Side-chain swaps in a minibinder against a CBS domain protein

The binder covers a mostly helical surface on a CBS domain-containing protein from Aromatoleum. One part of this surface is rich in leucine and alanine, while the other mixes arginines with aromatic rings. The binder has 66 residues and meets the surface with two helices. All structures and changes in binding here are computed, not measured.

Target sequence: MESKMQLRDILRMRNRERGLPRIRSVPPEVLLLDALKTMARHALGALVVSTRDRFIGLVTLNDVLQALSLRGAEVLAGSVDEIMNAEAIISRPDDAIEDVRRLMFERCLSHVPVIDEGRLLDVISRVDVADAAYAECQFENQLLKHYIKGWPDPDRAT

Starting binder: DDRIDEALEILLGLAEDEIENVEDLIEDFRENGGDPDEIEERRRRLLRQARALLREVRRRRRRRRR

The predicted pose of the binder on its target:
Amino acid sequence: MESKMQLRDILRMRNRERGLPRIRSVPPEVLLLDALKTMARHALGALVVSTRDRFIGLVTLNDVLQALSLRGAEVLAGSVDEIMNAEAIISRPDDAIEDVRRLMFERCLSHVPVIDEGRLLDVISRVDVADAAYAECQFENQLLKHYIKGWPDPDRAT
Amino acid sequence: DDRIDEALEILLGLAEDEIENVEDLIEDFRENGGDPDEIEERRRRLLRQARALLREVRRRRRRRRR
Repeated sequence: MESKMQLRDILRMRNRERGLPRIRSVPPEVLLLDALKTMARHALGALVVSTRDRFIGLVTLNDVLQALSLRGAEVLAGSVDEIMNAEAIISRPDDAIEDVRRLMFERCLSHVPVIDEGRLLDVISRVDVADAAYAECQFENQLLKHYIKGWPDPDRAT
Repeated sequence: DDRIDEALEILLGLAEDEIENVEDLIEDFRENGGDPDEIEERRRRLLRQARALLREVRRRRRRRRR
């Protein structure tokens, strides 16, 4: 295992845009319809569920689609706390990106909260982690080619 | 009036946007010279699943209007 990139590296790249994390939170009793409107308005795939700044869970597009498939359309008339993931798997800024990618694959997670000292720092998506993990893997592969000598360069036709 | 109908409409839009975001990421990988075999396999599976769910949501919407 030679992964050296951590979730904090993803957060740092986002902060270089001078933007705040794109996190929106809703209370657990809010109607799912209103949560979906919030997701659409802000182009978000997930919302944090919280009360008075205490993190309770996540609700994601995937959670809603899965609930619809399993329980029928009646779920869409309820509140966020009826479908949210209150036992969301939590990650930390110093978690290795490759380990988080594997966990998200194994547990079928679309998003994971990043929490440090009880504070929510960000929510990252499977796409964010996959993109970062791919870039890290590509860099390591090119270093290995230079050390081995004679490895064919994939950009050169024979 | 019907909260379920409105929620289905919004959900269809969100799912379409998610598919587009995944497709944009894939194109970005290709334009930067990437060849992510493992990531491409996962991508294709995710896209098939998302499209199947979209069809199911649209089918339920039609059935309710009958």

Every swap is made in the binder, and each variant is compared with the template, the best design so far.

The variant with glycine in place of Leu11 and histidine in place of Phe29 is annotated as sharply lowering predicted affinity. In the template's first helix, Leu11 rests against target Leu36 and Val64, and Phe29 against target Tyr134. The variant cannot be placed reliably on the target. Glycine removes a nonpolar side chain and favors helices poorly, and histidine is more polar than phenylalanine, so either swap could be responsible.

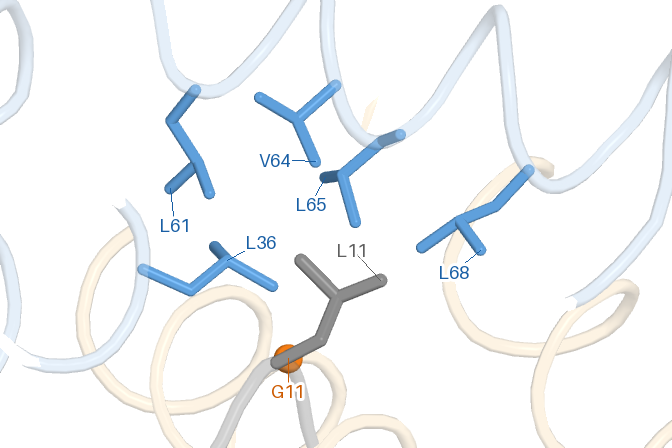
Glycine in place of Leu11 near target Leu36, Leu61 and Val64, with the old side chain gray, the new one orange and target residues blue. Only one of the repeated predictions is pictured each time, with dashes for its possible hydrogen bonds; only those that persist from model to model count as bonds in the text.

With asparagine in place of Ile4, aspartate in place of Glu6 and serine in place of Asp35, the binder is predicted to hold the target far less firmly. Ile4 normally covers target Ala73, Glu74 and Ala77, Glu6 forms a salt bridge with target Lys37, and Asp35 is a loop residue with no lasting contact. No trustworthy pose emerges. Losing Ile4's nonpolar surface is a plausible cause, though it is not tested alone.

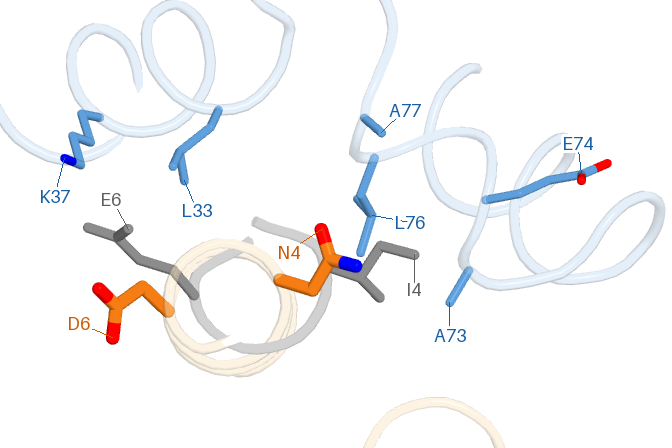
Asparagine in place of Ile4 and aspartate in place of Glu6, with target Leu33, Lys37, Ala73 and Ala77.

Leucine in place of Ile4, arginine in place of Leu8 and glutamate in place of Ile10 are likely a major setback for predicted binding. In the template, Leu8 meets target Leu68 and Leu76, and Ile10 meets target Leu36 and Lys37. The variant's placement is again uncertain. Charges brought against leucines would give up water with little in return, which may explain the loss.

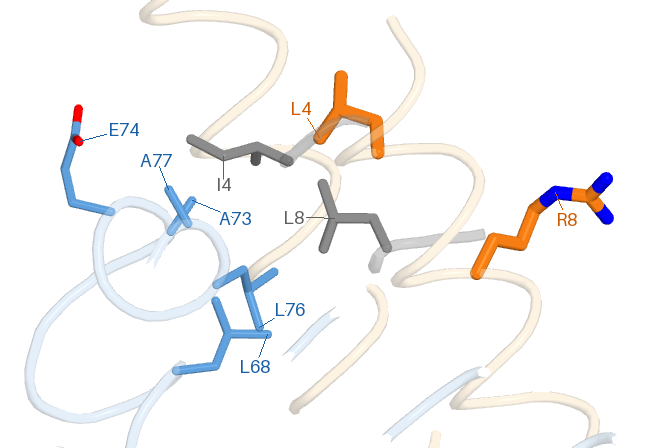
Leucine in place of Ile4 and arginine in place of Leu8, laid onto the earlier pose beside target Leu68, Ala73 and Leu76.

In this binder, tyrosine in place of Ile39 boosts predicted binding. From the second helix, isoleucine only grazes target Ala130, whereas tyrosine lies against both Ala130 and Arg126. Binder Leu53 also gains contact with target Leu68. The longer side chain probably fills open space, and aromatic rings make good neighbors for arginine. This variant becomes the template.

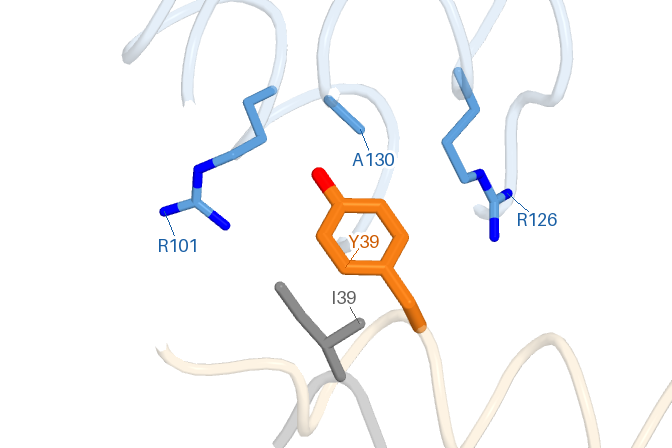
Tyrosine in place of Ile39 near target Arg101, Arg126 and Ala130, with the old binder laid onto the new pose.

The variant with alanine in place of Asn32 and glycine in place of Asp37 is annotated as enhancing predicted affinity. Asn32's hydrogen bond to target Tyr134 goes, but alanine sits against target Tyr134 and Gln138, and its backbone hydrogen-bonds to target Asn141. Binder Phe29 gains target Ala133, while Leu8 loses target Leu68. A small side chain may let this helix end settle closer. Position 37 makes no regular contact either way, but could contribute indirectly. Both swaps join the template.

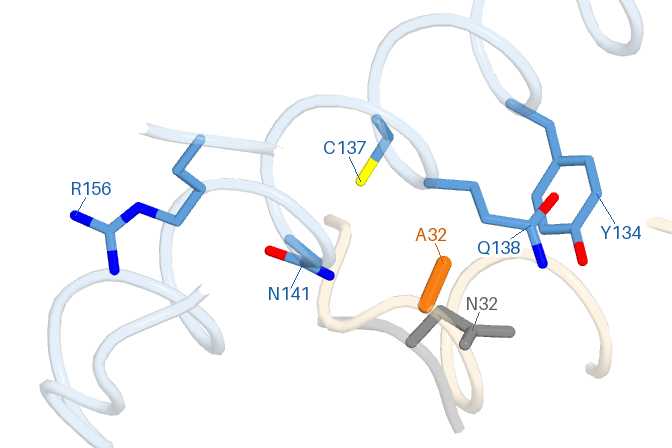
Alanine in place of Asn32, with target Tyr134, Cys137, Gln138 and Asn141.

With valine in place of Arg42, serine in place of Gln49 and tyrosine in place of Leu53, the modelled binder holds the target less firmly. Valine keeps contact with target Arg126 and removes a close pairing of positive charges. Serine still reaches target Leu65, but position 53 shifts from Leu65 to target Leu68. Poorer coverage of Leu65 may outweigh any electrostatic relief, and the template stays.

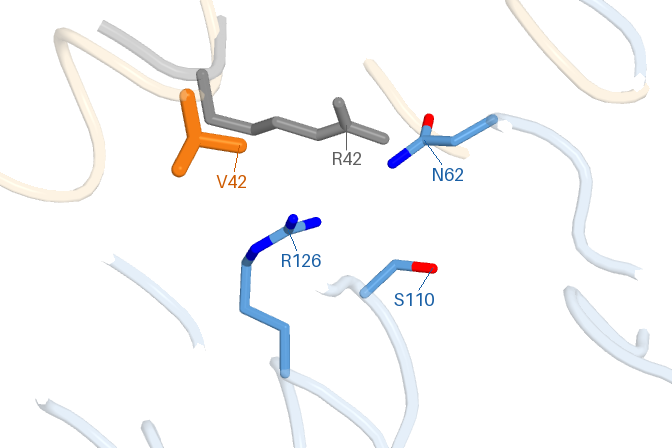
Valine in place of Arg42, with target Asn62, Ser110 and Arg126.

Aspartate in place of Glu38 with glycine in place of Leu53 is likely a setback for computed binding. Aspartate retains the salt bridge to target Arg101 and the contact with target Phe105, though it lies less closely along the arginine. Glycine gives up target Leu65 and merely brushes Leu68. Thinner packing or a less stable second helix could account for the drop.

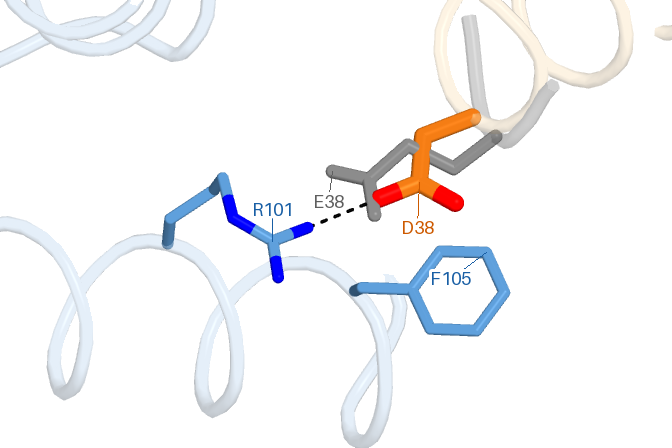
Aspartate in place of Glu38, with target Arg101 and Phe105.

In this binder, phenylalanine in place of Leu25 and phenylalanine in place of Arg45 reduce predicted binding. The ring at 25 meets target Ala130 just as leucine does, and the ring at 45 only skims target Asn62 and Leu65. Binder Arg42 gains a hydrogen bond to Asn62, but Phe29 loses target Ala133. The added bulk appears to find little to fill.

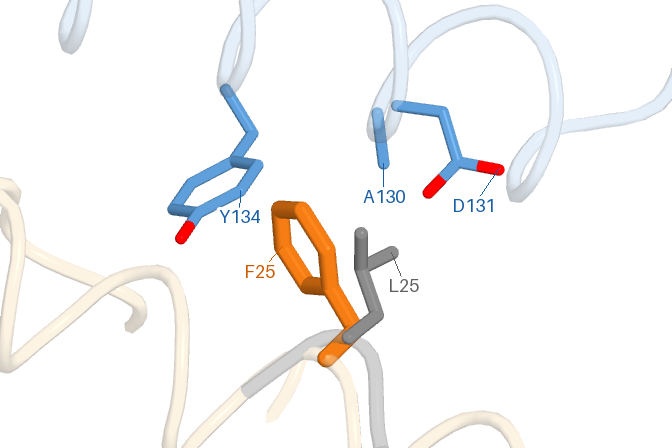
Phenylalanine in place of Leu25, with target Ala130, Asp131 and Tyr134.

The variant with valine in place of Ala7 is annotated as lowering predicted affinity. Alanine touches target Leu76, and valine reaches target Leu33 and Leu36 as well. More contact need not mean a better fit: a side chain that branches next to the backbone may crowd these leucines, and it suits a helix less well than alanine.

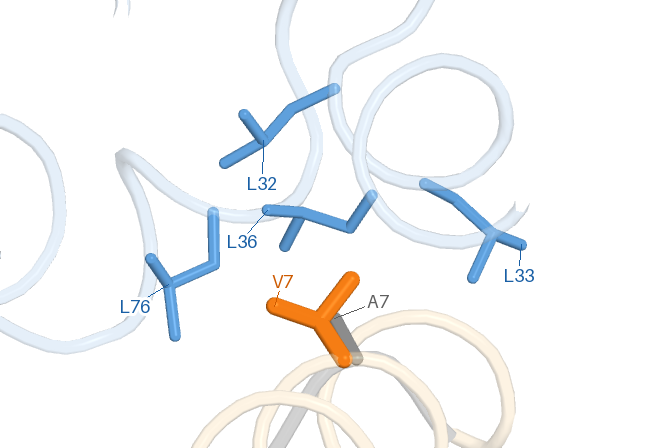
Valine in place of Ala7, with target Leu33, Leu36 and Leu76.

With threonine in place of Ala7 and proline in place of Gly34, the binder is expected to hold the target much less firmly. Threonine keeps target Leu76 and proline moves against target Cys137, but binder Phe29 loses target Ala133 and Ala32 loses target Tyr134. Threonine is branched like valine and brings a hydroxyl among leucines, while proline restricts the loop. Both could contribute.

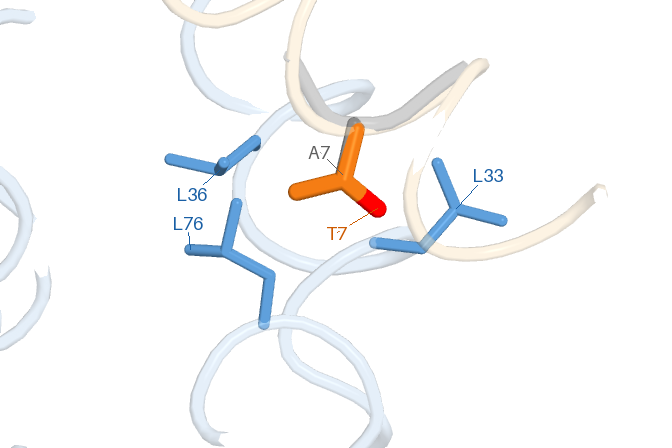
Threonine in place of Ala7, with target Leu33, Leu36 and Leu76.

Tyrosine in place of Glu6 is likely a wash for predicted binding. The contact with target Leu33 survives, and the salt bridge to target Lys37 disappears. That bridge seems dispensable, or else the ring compensates for it. The template keeps glutamate.

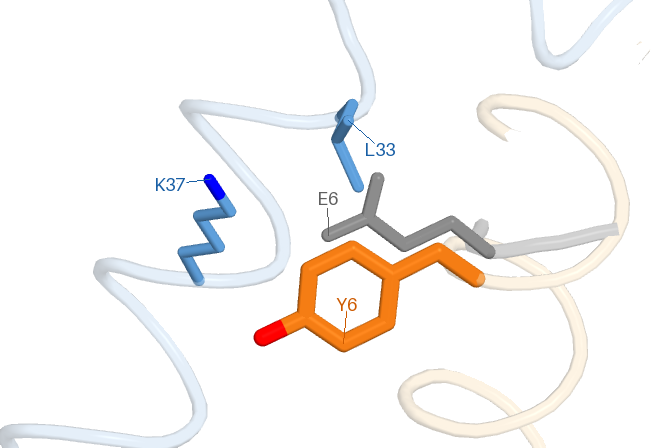
Tyrosine in place of Glu6, with target Leu33 and Lys37.

In this binder, valine in place of Leu8 does not appreciably alter predicted binding. Both residues meet target Leu76. Elsewhere, binder Glu18 gains target Leu61 and Leu53 loses target Leu65. A smaller nonpolar side chain appears sufficient here, but the swap is not carried forward.

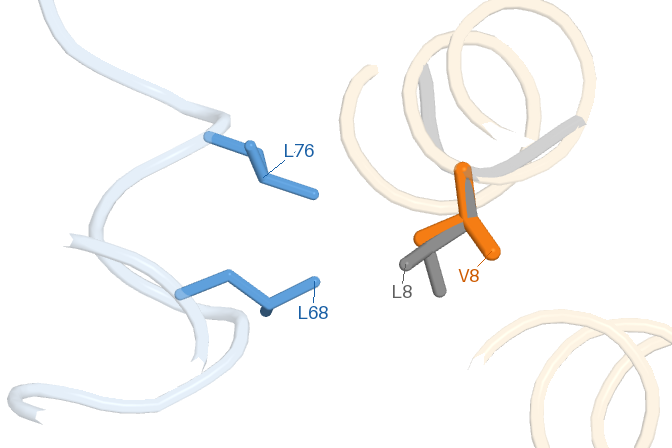
Valine in place of Leu8, with target Leu68 and Leu76.

The variant with isoleucine in place of Leu25, asparagine in place of Asp28 and valine in place of Arg42 is annotated as raising predicted affinity. Leucine meets target Ala130, whereas isoleucine also spans target Arg126 and Val127. Asparagine adds a hydrogen bond to target Tyr134, although binder Ala32 loses touch with that ring. Valine again removes the positive charge beside Arg126. Since it also appears in an earlier, lower-ranked variant, the gain can be assigned only to the combination. All three swaps enter the template.

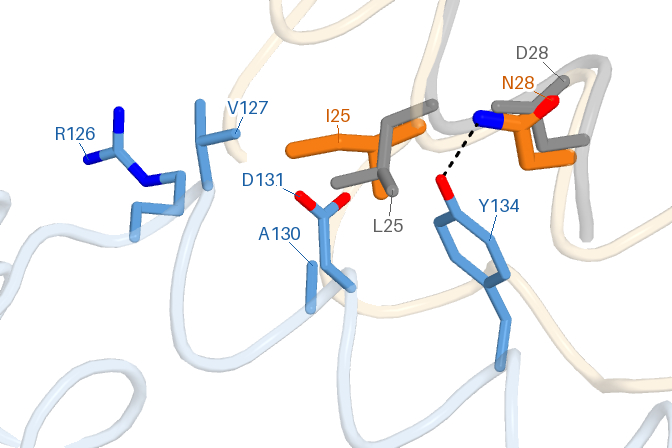
Isoleucine in place of Leu25 and asparagine in place of Asp28, with target Arg126, Val127, Ala130 and Tyr134.

With alanine in place of Val22, serine in place of Ala50 and isoleucine in place of Leu54, the modelled binder holds the target about as firmly. Val22's faint contact with target Arg126 vanishes, as does binder Glu18's salt bridge to it. Positions 50 and 54 stay off the interface, which probably explains their tolerance. The template is unchanged.

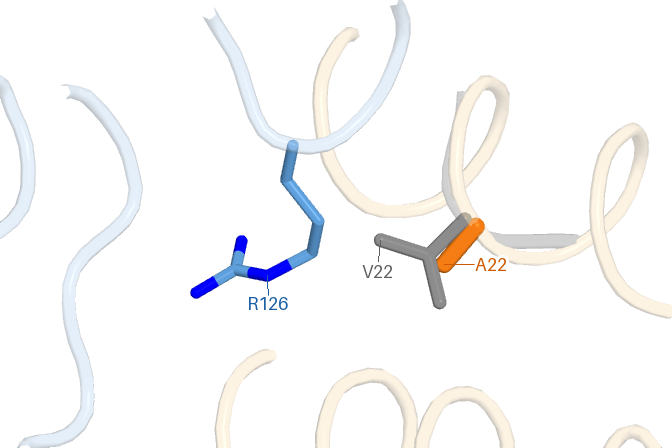
Alanine in place of Val22, with target Arg126.

Glutamine in place of Glu6 with leucine in place of Glu38 is likely a severe setback for predicted binding. The salt bridges to target Lys37 and Arg101 both go. Leucine still touches Arg101 but loses target Phe105, and binder Ala32 loses target Cys137. Because tyrosine at position 6 drops the Lys37 bridge at little cost, position 38 is the stronger suspect.

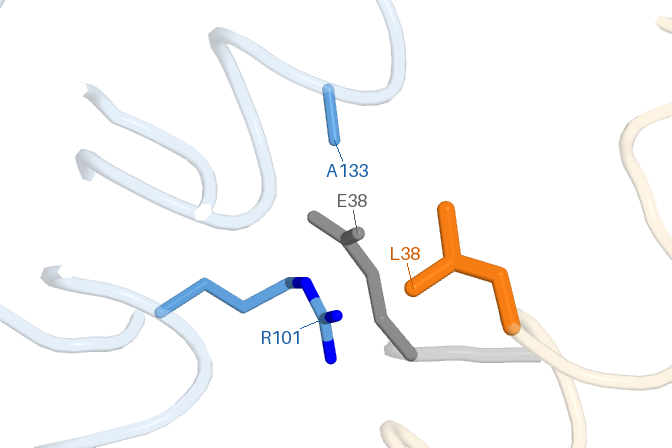
Leucine in place of Glu38 near target Arg101 and Ala133, with the old binder laid onto the new pose.

In this binder, arginine in place of Asp24 leaves predicted binding essentially unaltered. Neither side chain engages the target, so the charge reversal presumably goes unfelt, although binder Glu56 loses contact with target Ala73. Aspartate stays.

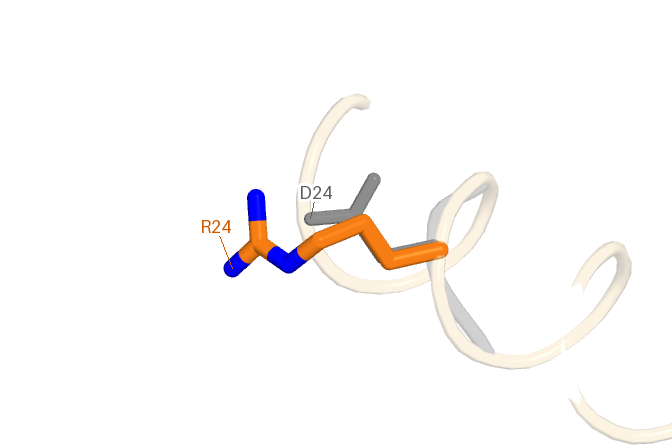
Arginine in place of Asp24, with no target residue close enough to be drawn.

The variant with glutamine in place of Leu11, leucine in place of Ala32 and tryptophan in place of Leu53 is annotated as greatly lowering predicted affinity. In the template, Leu11 nestles among target Leu61, Val64 and Leu65. Glutamine keeps Val64 and hydrogen-bonds to the backbone of Leu61, but loses Leu65. Leucine at 32 adds target Tyr134, and tryptophan gives up target Leu68. The whole binder shifts, parting Ala7 from target Leu76 and breaking Asn28's hydrogen bond to Tyr134. A polar group among leucines and extra bulk elsewhere are both plausible causes.

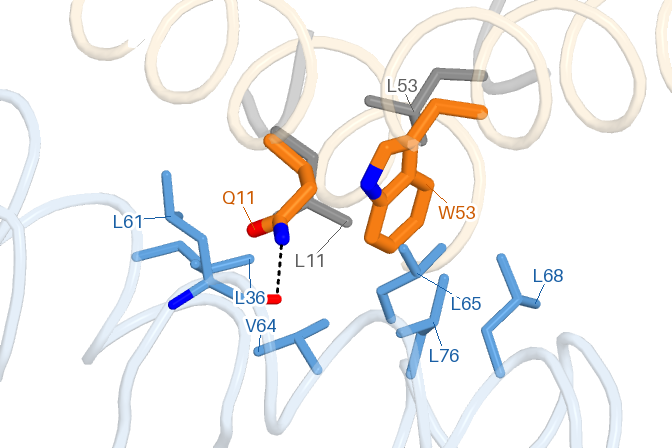
Glutamine in place of Leu11 and tryptophan in place of Leu53, with target Leu61, Val64, Leu65 and Leu68.

With alanine in place of Asn21 and serine in place of Ala50, the binder is predicted to hold the target just about as firmly. The contact between position 21 and target Val127 fades, and position 50 again makes none. Asn21 seems to contribute little, and neither swap is kept.

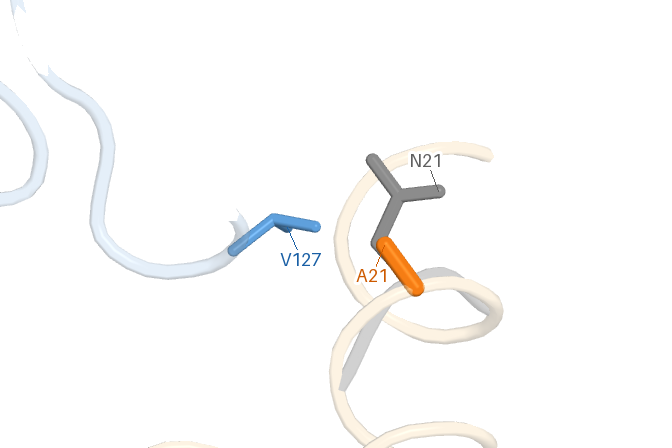
Alanine in place of Asn21, with target Val127.

Isoleucine in place of Leu14 is likely a wash for computed binding. It keeps target Met39 and Leu61 but lets go of Ala40. Binder Gln49 gains a hydrogen bond to target Asn62, while Asn28 loses its bond to target Tyr134. Either nonpolar shape seems acceptable, and leucine remains.

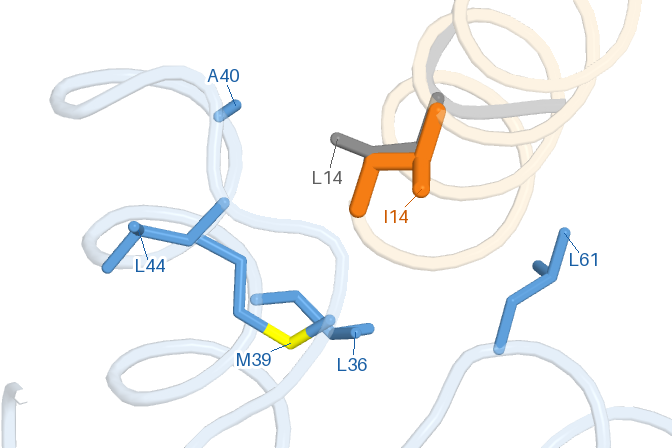
Isoleucine in place of Leu14, with target Met39, Ala40 and Leu61.

The best design overall carries Ile25, Asn28, Ala32, Gly37, Tyr39 and Val42. It is predicted to bind far better than the starting binder, and its interface is modelled with confidence.

Final binder: DDRIDEALEILLGLAEDEIENVEDIIENFREAGGDPGEYEEVRRRLLRQARALLREVRRRRRRRRR

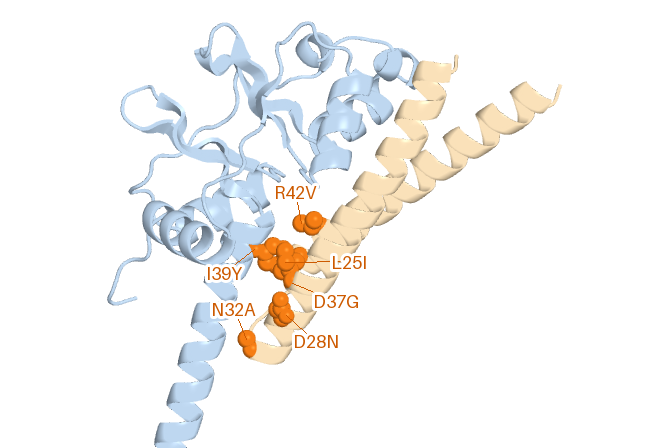
The final complex, with the target pale blue, the binder pale orange and side chains that differ from the start as orange spheres.

On the target's leucine-rich patch, the predictions favor aliphatic side chains at binder positions 4, 8, 10, 11 and 14, with alanine at 7 against target Leu76 and leucine at 53 over target Leu65 and Leu68. Valine at 8 and isoleucine at 14 are tolerated. Across the rest of the surface, they favor tyrosine at 39 against target Arg126 and Ala130, and glutamate at 38 paired with target Arg101. Binder Phe29 and a small residue at 32 cover the helix bearing target Tyr134, while Ile25, Asn28 and Val42 are favored as a set. Positions 6, 21, 22, 24, 50 and 54 allow some latitude.

The predictions argue against branching at 7. With less certainty, because the swaps come in groups, they also disfavor polar or charged residues at 4, 8, 10 and 11, glycine at 11 or 53, large rings at 25, 45 or 53, proline at 34 and loss of the negative charge at 38.